Substitutions in a minibinder against a P-II family protein

The target is a nitrogen regulatory protein of the P-II family, from Eubacteriales.

Target sequence: MIHDDVPSCLEFLTIIAGRKLKASLIESLSAEGGRLITVMYGKGSVKTDYLRDMFGLVPEENKVVITCLLPCKKVDTVMDMLVSKFHFDKPNTGIAFTVPINITF

Starting binder: PEEAEAELAEAEALSDKLFKEMAEEAAESFGESPEDVRFIRIGSGFFYDDLFSEEIGEAVINSAERVRRYLQ

Backbone model:
């Protein structure tokens, strides 16, 4: 299958964050050209009791896993946006990473 | 105290290692070599445990495989 709209350079973006951010993240990713946005749900916890007590965290915190395709040139823009808009540079906000996609057209 | 900081650093290092392994496994779904993976991570204080890591890892890999098949 060949899709005429698919860019020639793509990266697979994964975001894991608190579930409250789901709608805002999806909207922002779509606005930046994210395609094939997938949403999955899970829970996170801190295994070390001391860290849980220190942060005051609940062991099973509701998380969302969002994946999408990004054009390679949009990756830096999206990562900057996650920092500036969603404050991913702050503790306990979320994590994001990308993986290159090797597609031959 | 110092012990709390050391435990935090250890937990963050373990989480970072596990997320990087997940990214490398997803990269293999796309035909990329693990050593060529660009793991660009942002975020801290986000911890990974054994139960959470298996569910998240499977979800990411399944998503990567589904995307790869769709693009073919």
């Amino acid at each position: 299958m060949i899709h005429d709209d698919v860019p020639s350079c793509l990266e697979f973006l994964t975001i894991i964050a608190g579930r409250k951010l789901k709608a805002s993240l999806i909207e922002s990713l779509s606005a930046e050209g994210g395609r094939l946005i997938t949403v999955m749900y899970g829970k996170g916890s801190v295994k070390t009791d001391y860290l849980r007590d220190m942060f005051g965290l609940v062991p099973e915190e509701n998380k969302v896993v969002i994946t999408c395709l990004l054009p390679c040139k949009k990756v830096d823009t999206v990562m900057d946006m996650l920092v500036s808009k969603f404050h991913f540079d702050k503790p306990n906000t979320g994590i994001a990473f990308t993986v290159p996609i090797n597609i031959t057209f | 105290p110092e012990e709390a900081e050391a435990e935090l650093a250890e937990a963050e290092a373990l989480s970072d290692k596990l997320f990087k392994e997940m990214a490398e496994e997803a990269a293999e779904s796309f035909g990329e070599s693990p050593e060529d993976v660009r793991f660009i991570r942002i975020g801290s204080g986000f911890f990974y445990d054994d139960l959470f890591s298996e569910e998240i890892g499977e979800a990411v890999i399944n998503s990567a495989e589904r995307v790869r098949r769709y693009l073919q």

All structures and binding effects here come from computational prediction, and none from a laboratory test.

Quick pass on A27G: predicted binding seems unchanged from the starting binder, which remains the template, the best design so far. Binder A27, in the first helix, only grazes target V99, and glycine does the same. The methyl group apparently contributes little here.

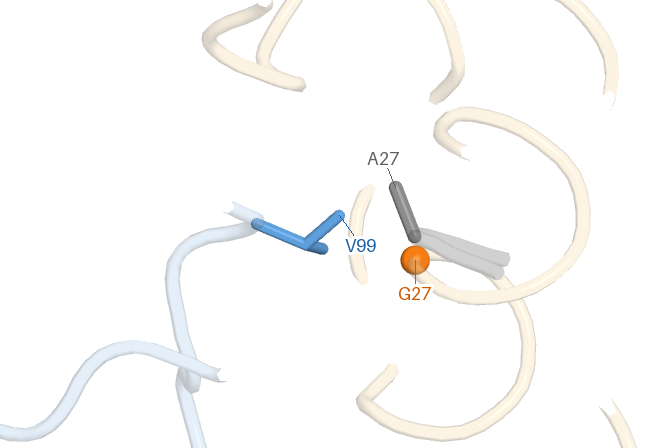
Binder substitution A27G beside target V99, with the old side chain in gray, the new one in orange and the target in blue. Here and below, any dashes link polar atoms that lie close in one sampled model; the text counts only contacts that most of the models share.

In silico, the affinity of the E32Y, D49S, V60T, Y70M variant falls far below the template's. In the template's loops, E32 rests against target P100 and N102, and D49 hydrogen-bonds to target S45. In its second helix, V60 meets target T14 and Y70 meets target L36. The variant cannot be placed reliably, so no single substitution can be blamed.

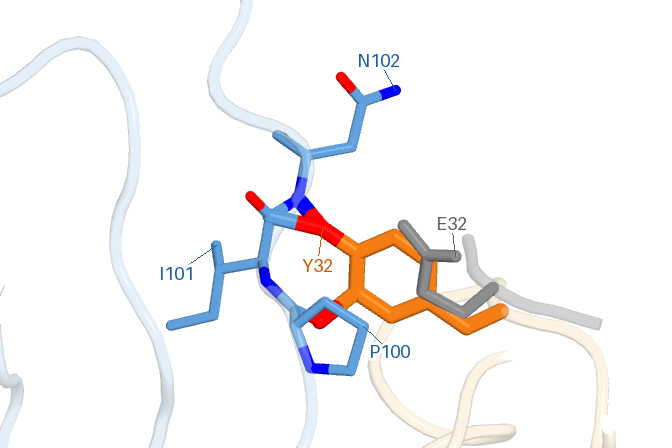
E32Y with target P100, I101 and N102.

The binder is changed by E7D, F52L, V60I and L71Q. What follows for predicted binding is severe impairment. In the template, E7 lies against target Y50, F52 against target I16, K43, G44 and K63, and L71 against target L69. Shrinking the broadly engaged F52 or making L71 polar could be costly, but the variant's pose is too uncertain to tell.

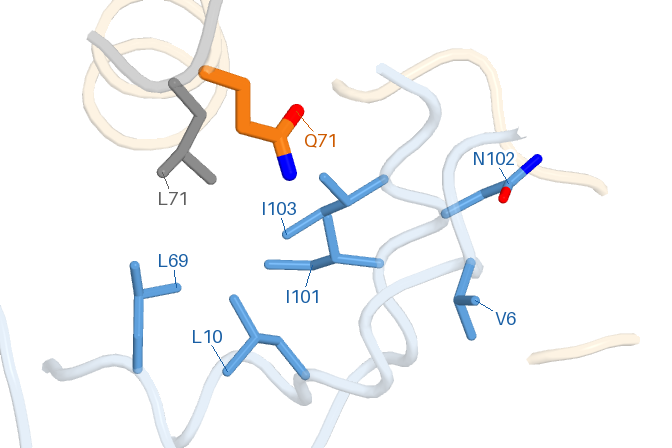
L71Q with target residues including L10, L69 and I101.

Consider A11I. Relative to the template, computed affinity is neither raised nor lowered, and the substitution is not kept. This first-helix position trades a faint contact with target L51 for an equally faint one with target V46. The added hydrophobic bulk seems to find little to bury itself against.

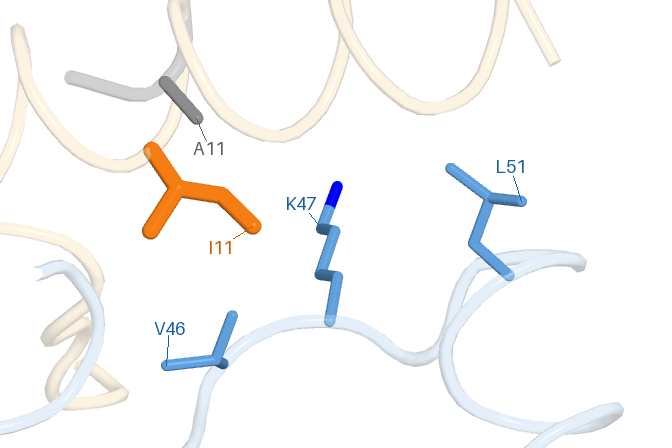
A11I with target V46, K47 and L51.

A59F versus the template: predicted binding gives the advantage to the variant, which becomes the template. Alanine in the second helix reaches only target M40, whereas phenylalanine spreads over target T38, V39, M40, V65 and T67. The ring probably covers a stretch of the target's strands that a methyl group leaves open. Binder A26 and V60 also gain contact with target F12.

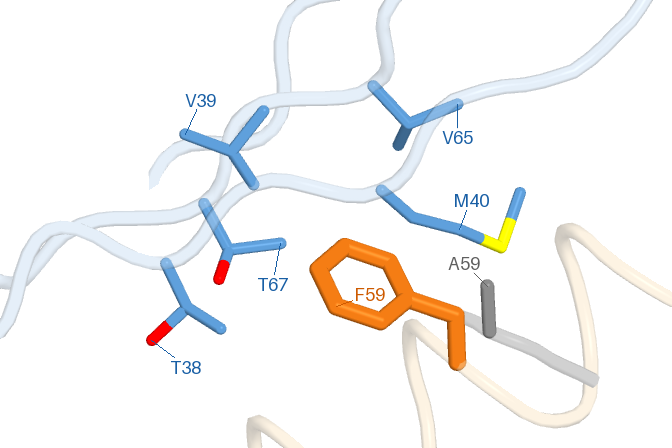
A59F with target T38, V39, M40, V65 and T67.

Quick pass on D36E, Y48L, R68Y and L71F: together they seem to hurt predicted binding badly. In the template, loop residues D36 and Y48 just brush target P100 and K47, respectively, R68 has no consistent partner, and L71 sits against target L10 and I101. No dependable complex emerges, leaving the cause open.

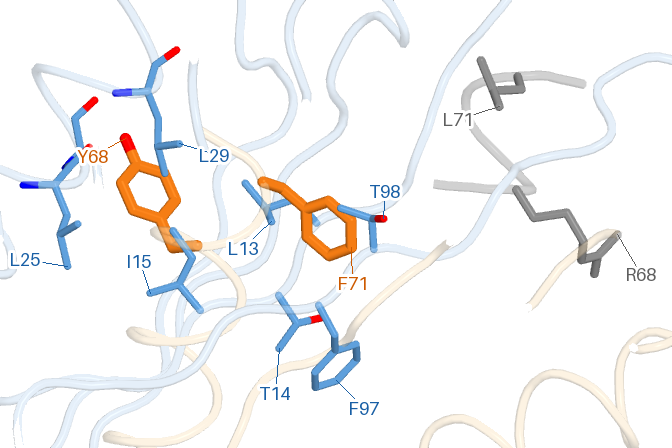
L71F and R68Y overlaid on the template's pose, with target residues including L13, I15, L25 and F97.

In silico, the affinity of the A4G, F30I, V60P, Y70V variant declines steeply from the template's. The original residues touch target M54 (A4), F12 and I101 (F30), F12 (V60) and L36 (Y70). The variant loses two aromatic rings and puts proline inside the second helix. Either might matter, but there is no trustworthy pose to inspect.

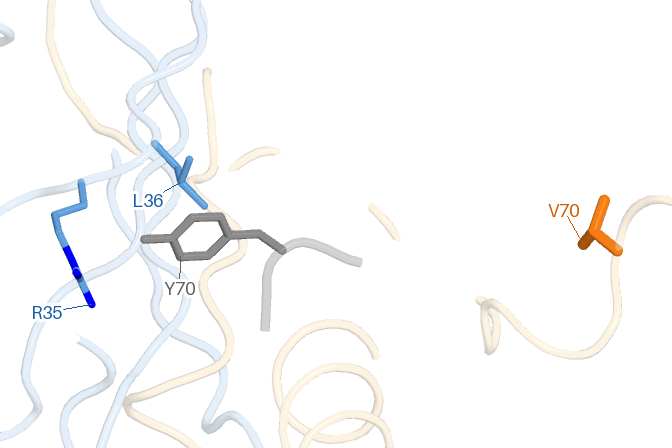
Y70V overlaid on the template's pose, with target R35 and L36.

The binder is changed by R68K. There is no net effect on predicted binding, and the template stays. Neither residue holds a lasting target contact from this spot in the second helix, and the swap preserves both positive charge and helix compatibility.

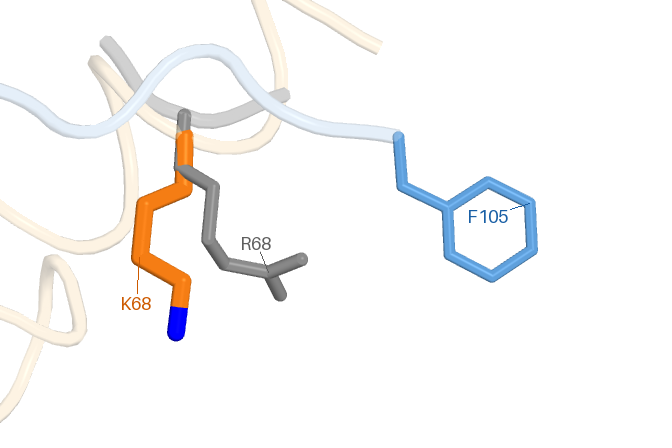
R68K with target F105.

Consider L71Y. Relative to the template, modelled affinity is lowered. Leucine, at the end of the second helix, nestles against target L10 and I101. Tyrosine instead touches target L69, I103 and F105 and hydrogen-bonds to target R35. Meanwhile binder V60 loses target F12, and binder S63 loses its hydrogen bond to target T67. The larger ring may disturb the seating of the helix, outweighing its own new contacts.

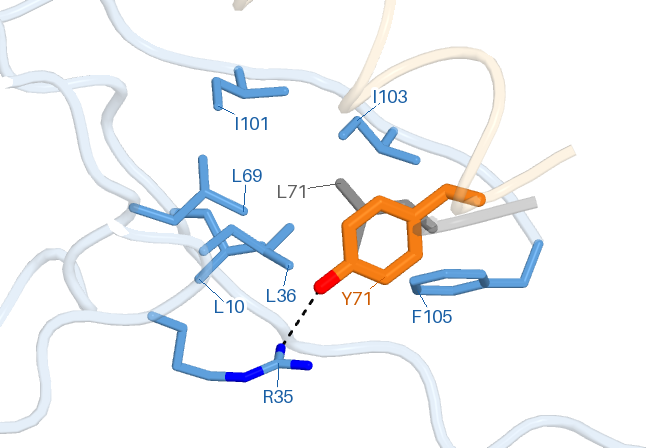
L71Y with target residues including L10, R35, L69 and I101.

F39Y, E55I, R68V and Q72V versus the template: the predicted binding advantage goes to the template. Strand residue 39 keeps its contact with target F97, I55 sits more firmly on target M40 than glutamate does, and positions 68 and 72 remain unengaged. These contacts do not explain the decline.

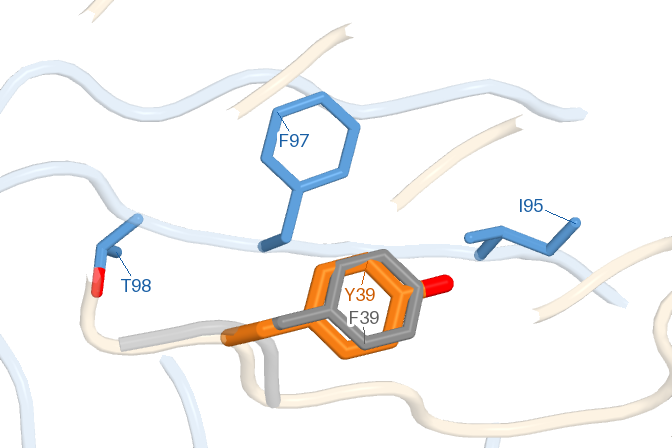
F39Y with target I95, F97 and T98.

Quick pass on R68P: it seems to hurt predicted binding greatly, and the variant has no reliable placement. R68 has no stable target contact to lose, and lysine is tolerated there, so the likely cause is the backbone. Proline lacks the amide hydrogen a helix needs, and may distort the turn between binder V67 and L71, which both touch the target.

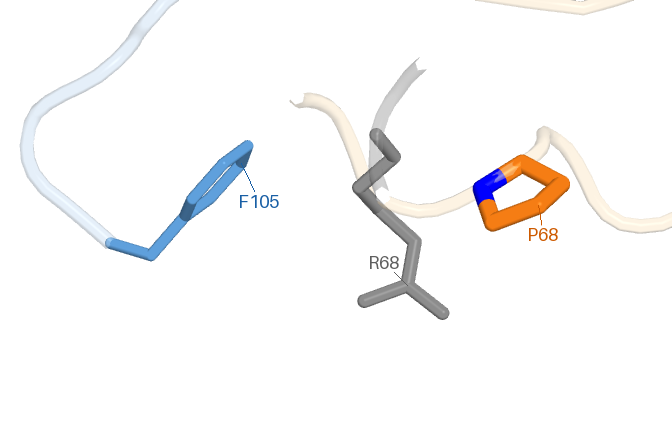
R68P overlaid on the template's pose, with target F105.

In silico, the L51E variant's affinity improves over the template's, and it is carried forward. Neither leucine nor glutamate at this second-helix position engages the target consistently, though binder L71 gains contact with target F105. Glutamate may suit an exposed site near the start of a helix, but the contacts offer no clear explanation.

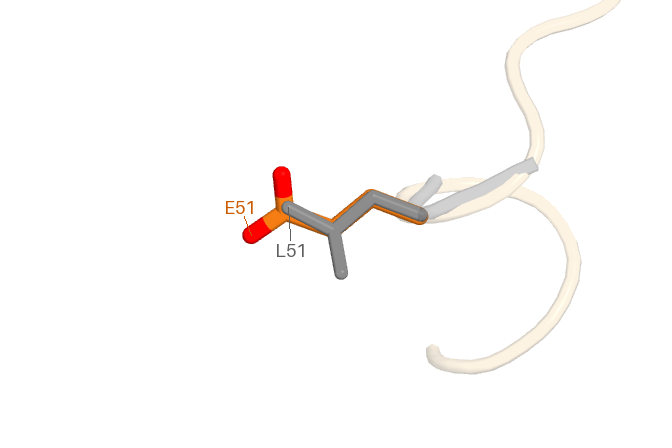
L51E, with no target residue close enough to be drawn.

The binder is changed by E32M, I40G, R41G and I42S. What follows is enhanced predicted binding, and all four enter the template. Loop residue M32 adds target V99 and P100 to the N102 contact made by glutamate, a nonpolar patch suited to methionine. Along the strand and the following loop, R41 gives up target I95 and F97, and I42 gives up target M79, L82 and A96.

The backbone hydrogen bonds also shift: position 40 moves from target T98 to A96, and position 42 from target A96 to F88, with S42 also touching target D89. Smaller residues may let this segment pair with the target in a different register, though the gain belongs to the set as a whole.

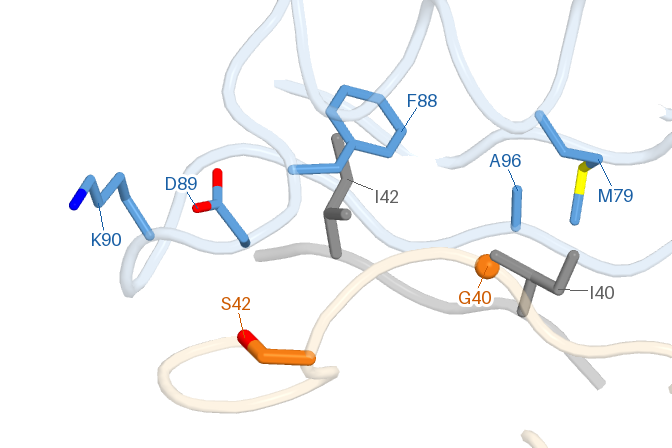
I42S and I40G, with the old binder overlaid on the new pose, beside target M79, F88, D89, K90 and A96.

Consider A23G. Relative to the template, expected affinity is about the same, so alanine stays. The first helix's contact with target F97 weakens at this position, while binder I56 gains target M40 and binder F46 loses target T93 and G94. The methyl group seems dispensable.

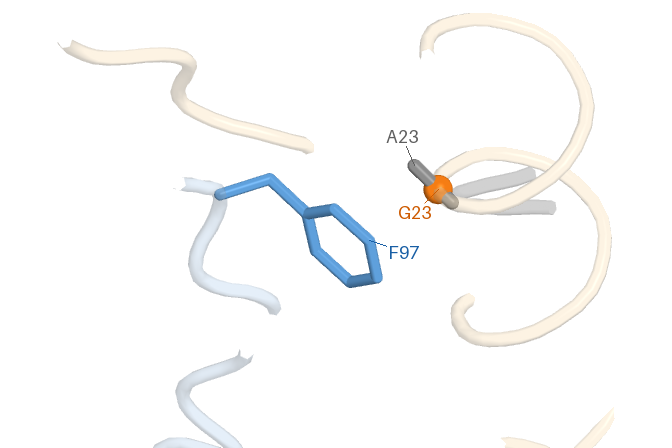
A23G with target F97.

A11R and I56A versus the template: predicted binding favors the variant, which takes over as the template. R11 reaches target V46, where alanine has no steady contact; its long side chain may extend further than the isoleucine tried earlier. In the second helix, I56 presses against target I16 and V65, while A56 only skims target M40 and V65. Binder M22 and F52 gain contact with target I16, perhaps using the vacated space. Neither substitution is tested alone.

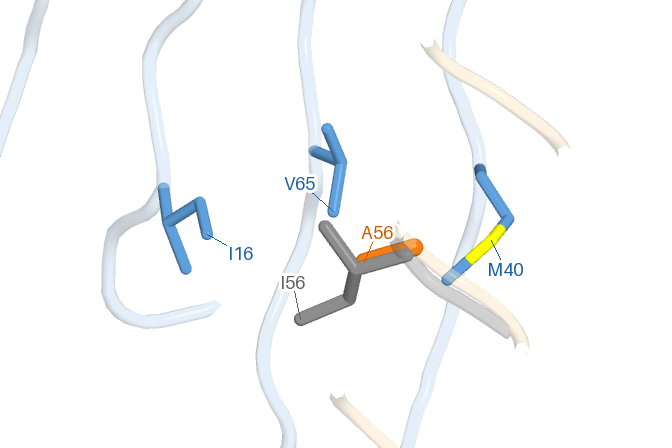
I56A with target I16, M40 and V65.

Quick pass on F19W and S63R: predicted binding seems to suffer heavily. In the first helix, F19 touches target I16, I95, A96 and F97, but tryptophan keeps only I16 and I95, and binder M22 loses target I16 and F97. In the second helix, S63 hydrogen-bonds to target T38 and T67, while arginine retains only the T38 bond. Both replacements are larger, and either could be crowding a close-fitting site.

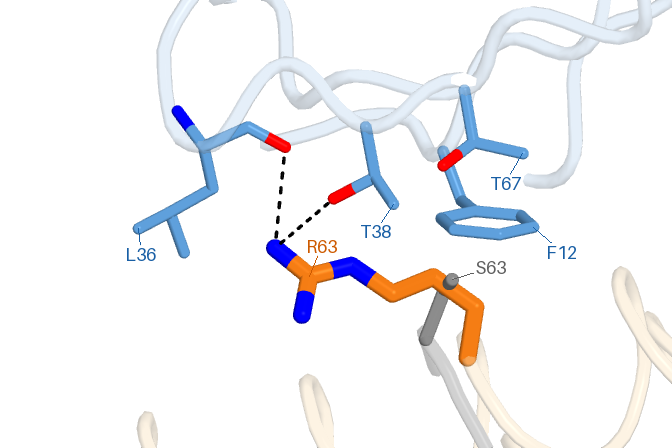
S63R with target F12, L36, T38 and T67.

In silico, the F30Y variant's affinity declines relative to the template's. F30, in the first helix, lies among target F12, V99 and I101. Tyrosine loses V99, and its hydroxyl gains no hydrogen bond to the target, suggesting that this nonpolar site prefers a plain ring.

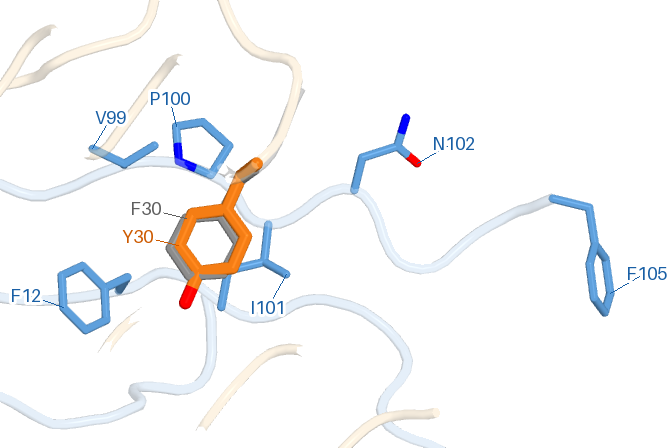
F30Y with target residues including F12, V99 and I101.

The best design overall carries A11R, E32M, I40G, R41G, I42S, L51E, I56A and A59F. It is predicted to bind far better than the starting binder, with a confidently modelled interface.

Final binder: PEEAEAELAEREALSDKLFKEMAEEAAESFGMSPEDVRFGGSGSGFFYDDEFSEEAGEFVINSAERVRRYLQ

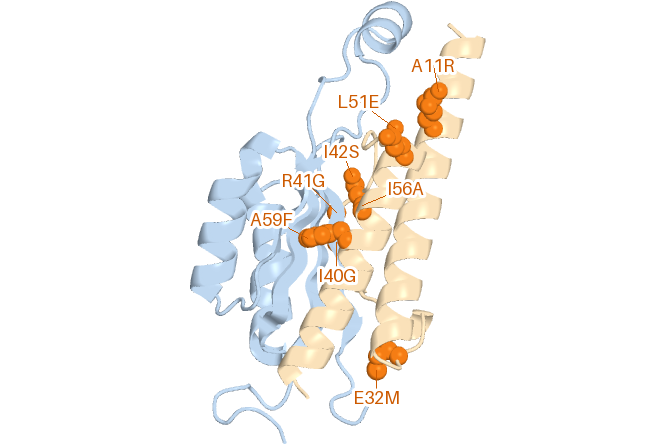
The whole final complex, with the target in pale blue, the binder in pale orange and side chains that differ from the start as orange spheres.

The predictions favor broad nonpolar coverage of this target's strands. Binder F19 and M22 cover target I16 and F97, F30 meets target F12, V99 and I101, and F46 and F52 gather around target I16 and K63. The clearest single gain at the interface is a phenylalanine at binder position 59, across target T38, M40, V65 and T67. Leucine is preferred to tyrosine at binder position 71, beside target L10 and I101.

Backbone hydrogen bonds from binder R38, G40, S42 and S44 to target T98, A96, F88 and N92 secure one edge, and R38 adds a salt bridge to target D76. Small residues at binder positions 40 to 42 are favored in combination with M32, as is A56 with R11, and the small, polar S63 fits beside target T38 and T67. The predictions argue against proline in the second helix, tyrosine at binder position 30, and enlarging binder positions 19 and 63 together.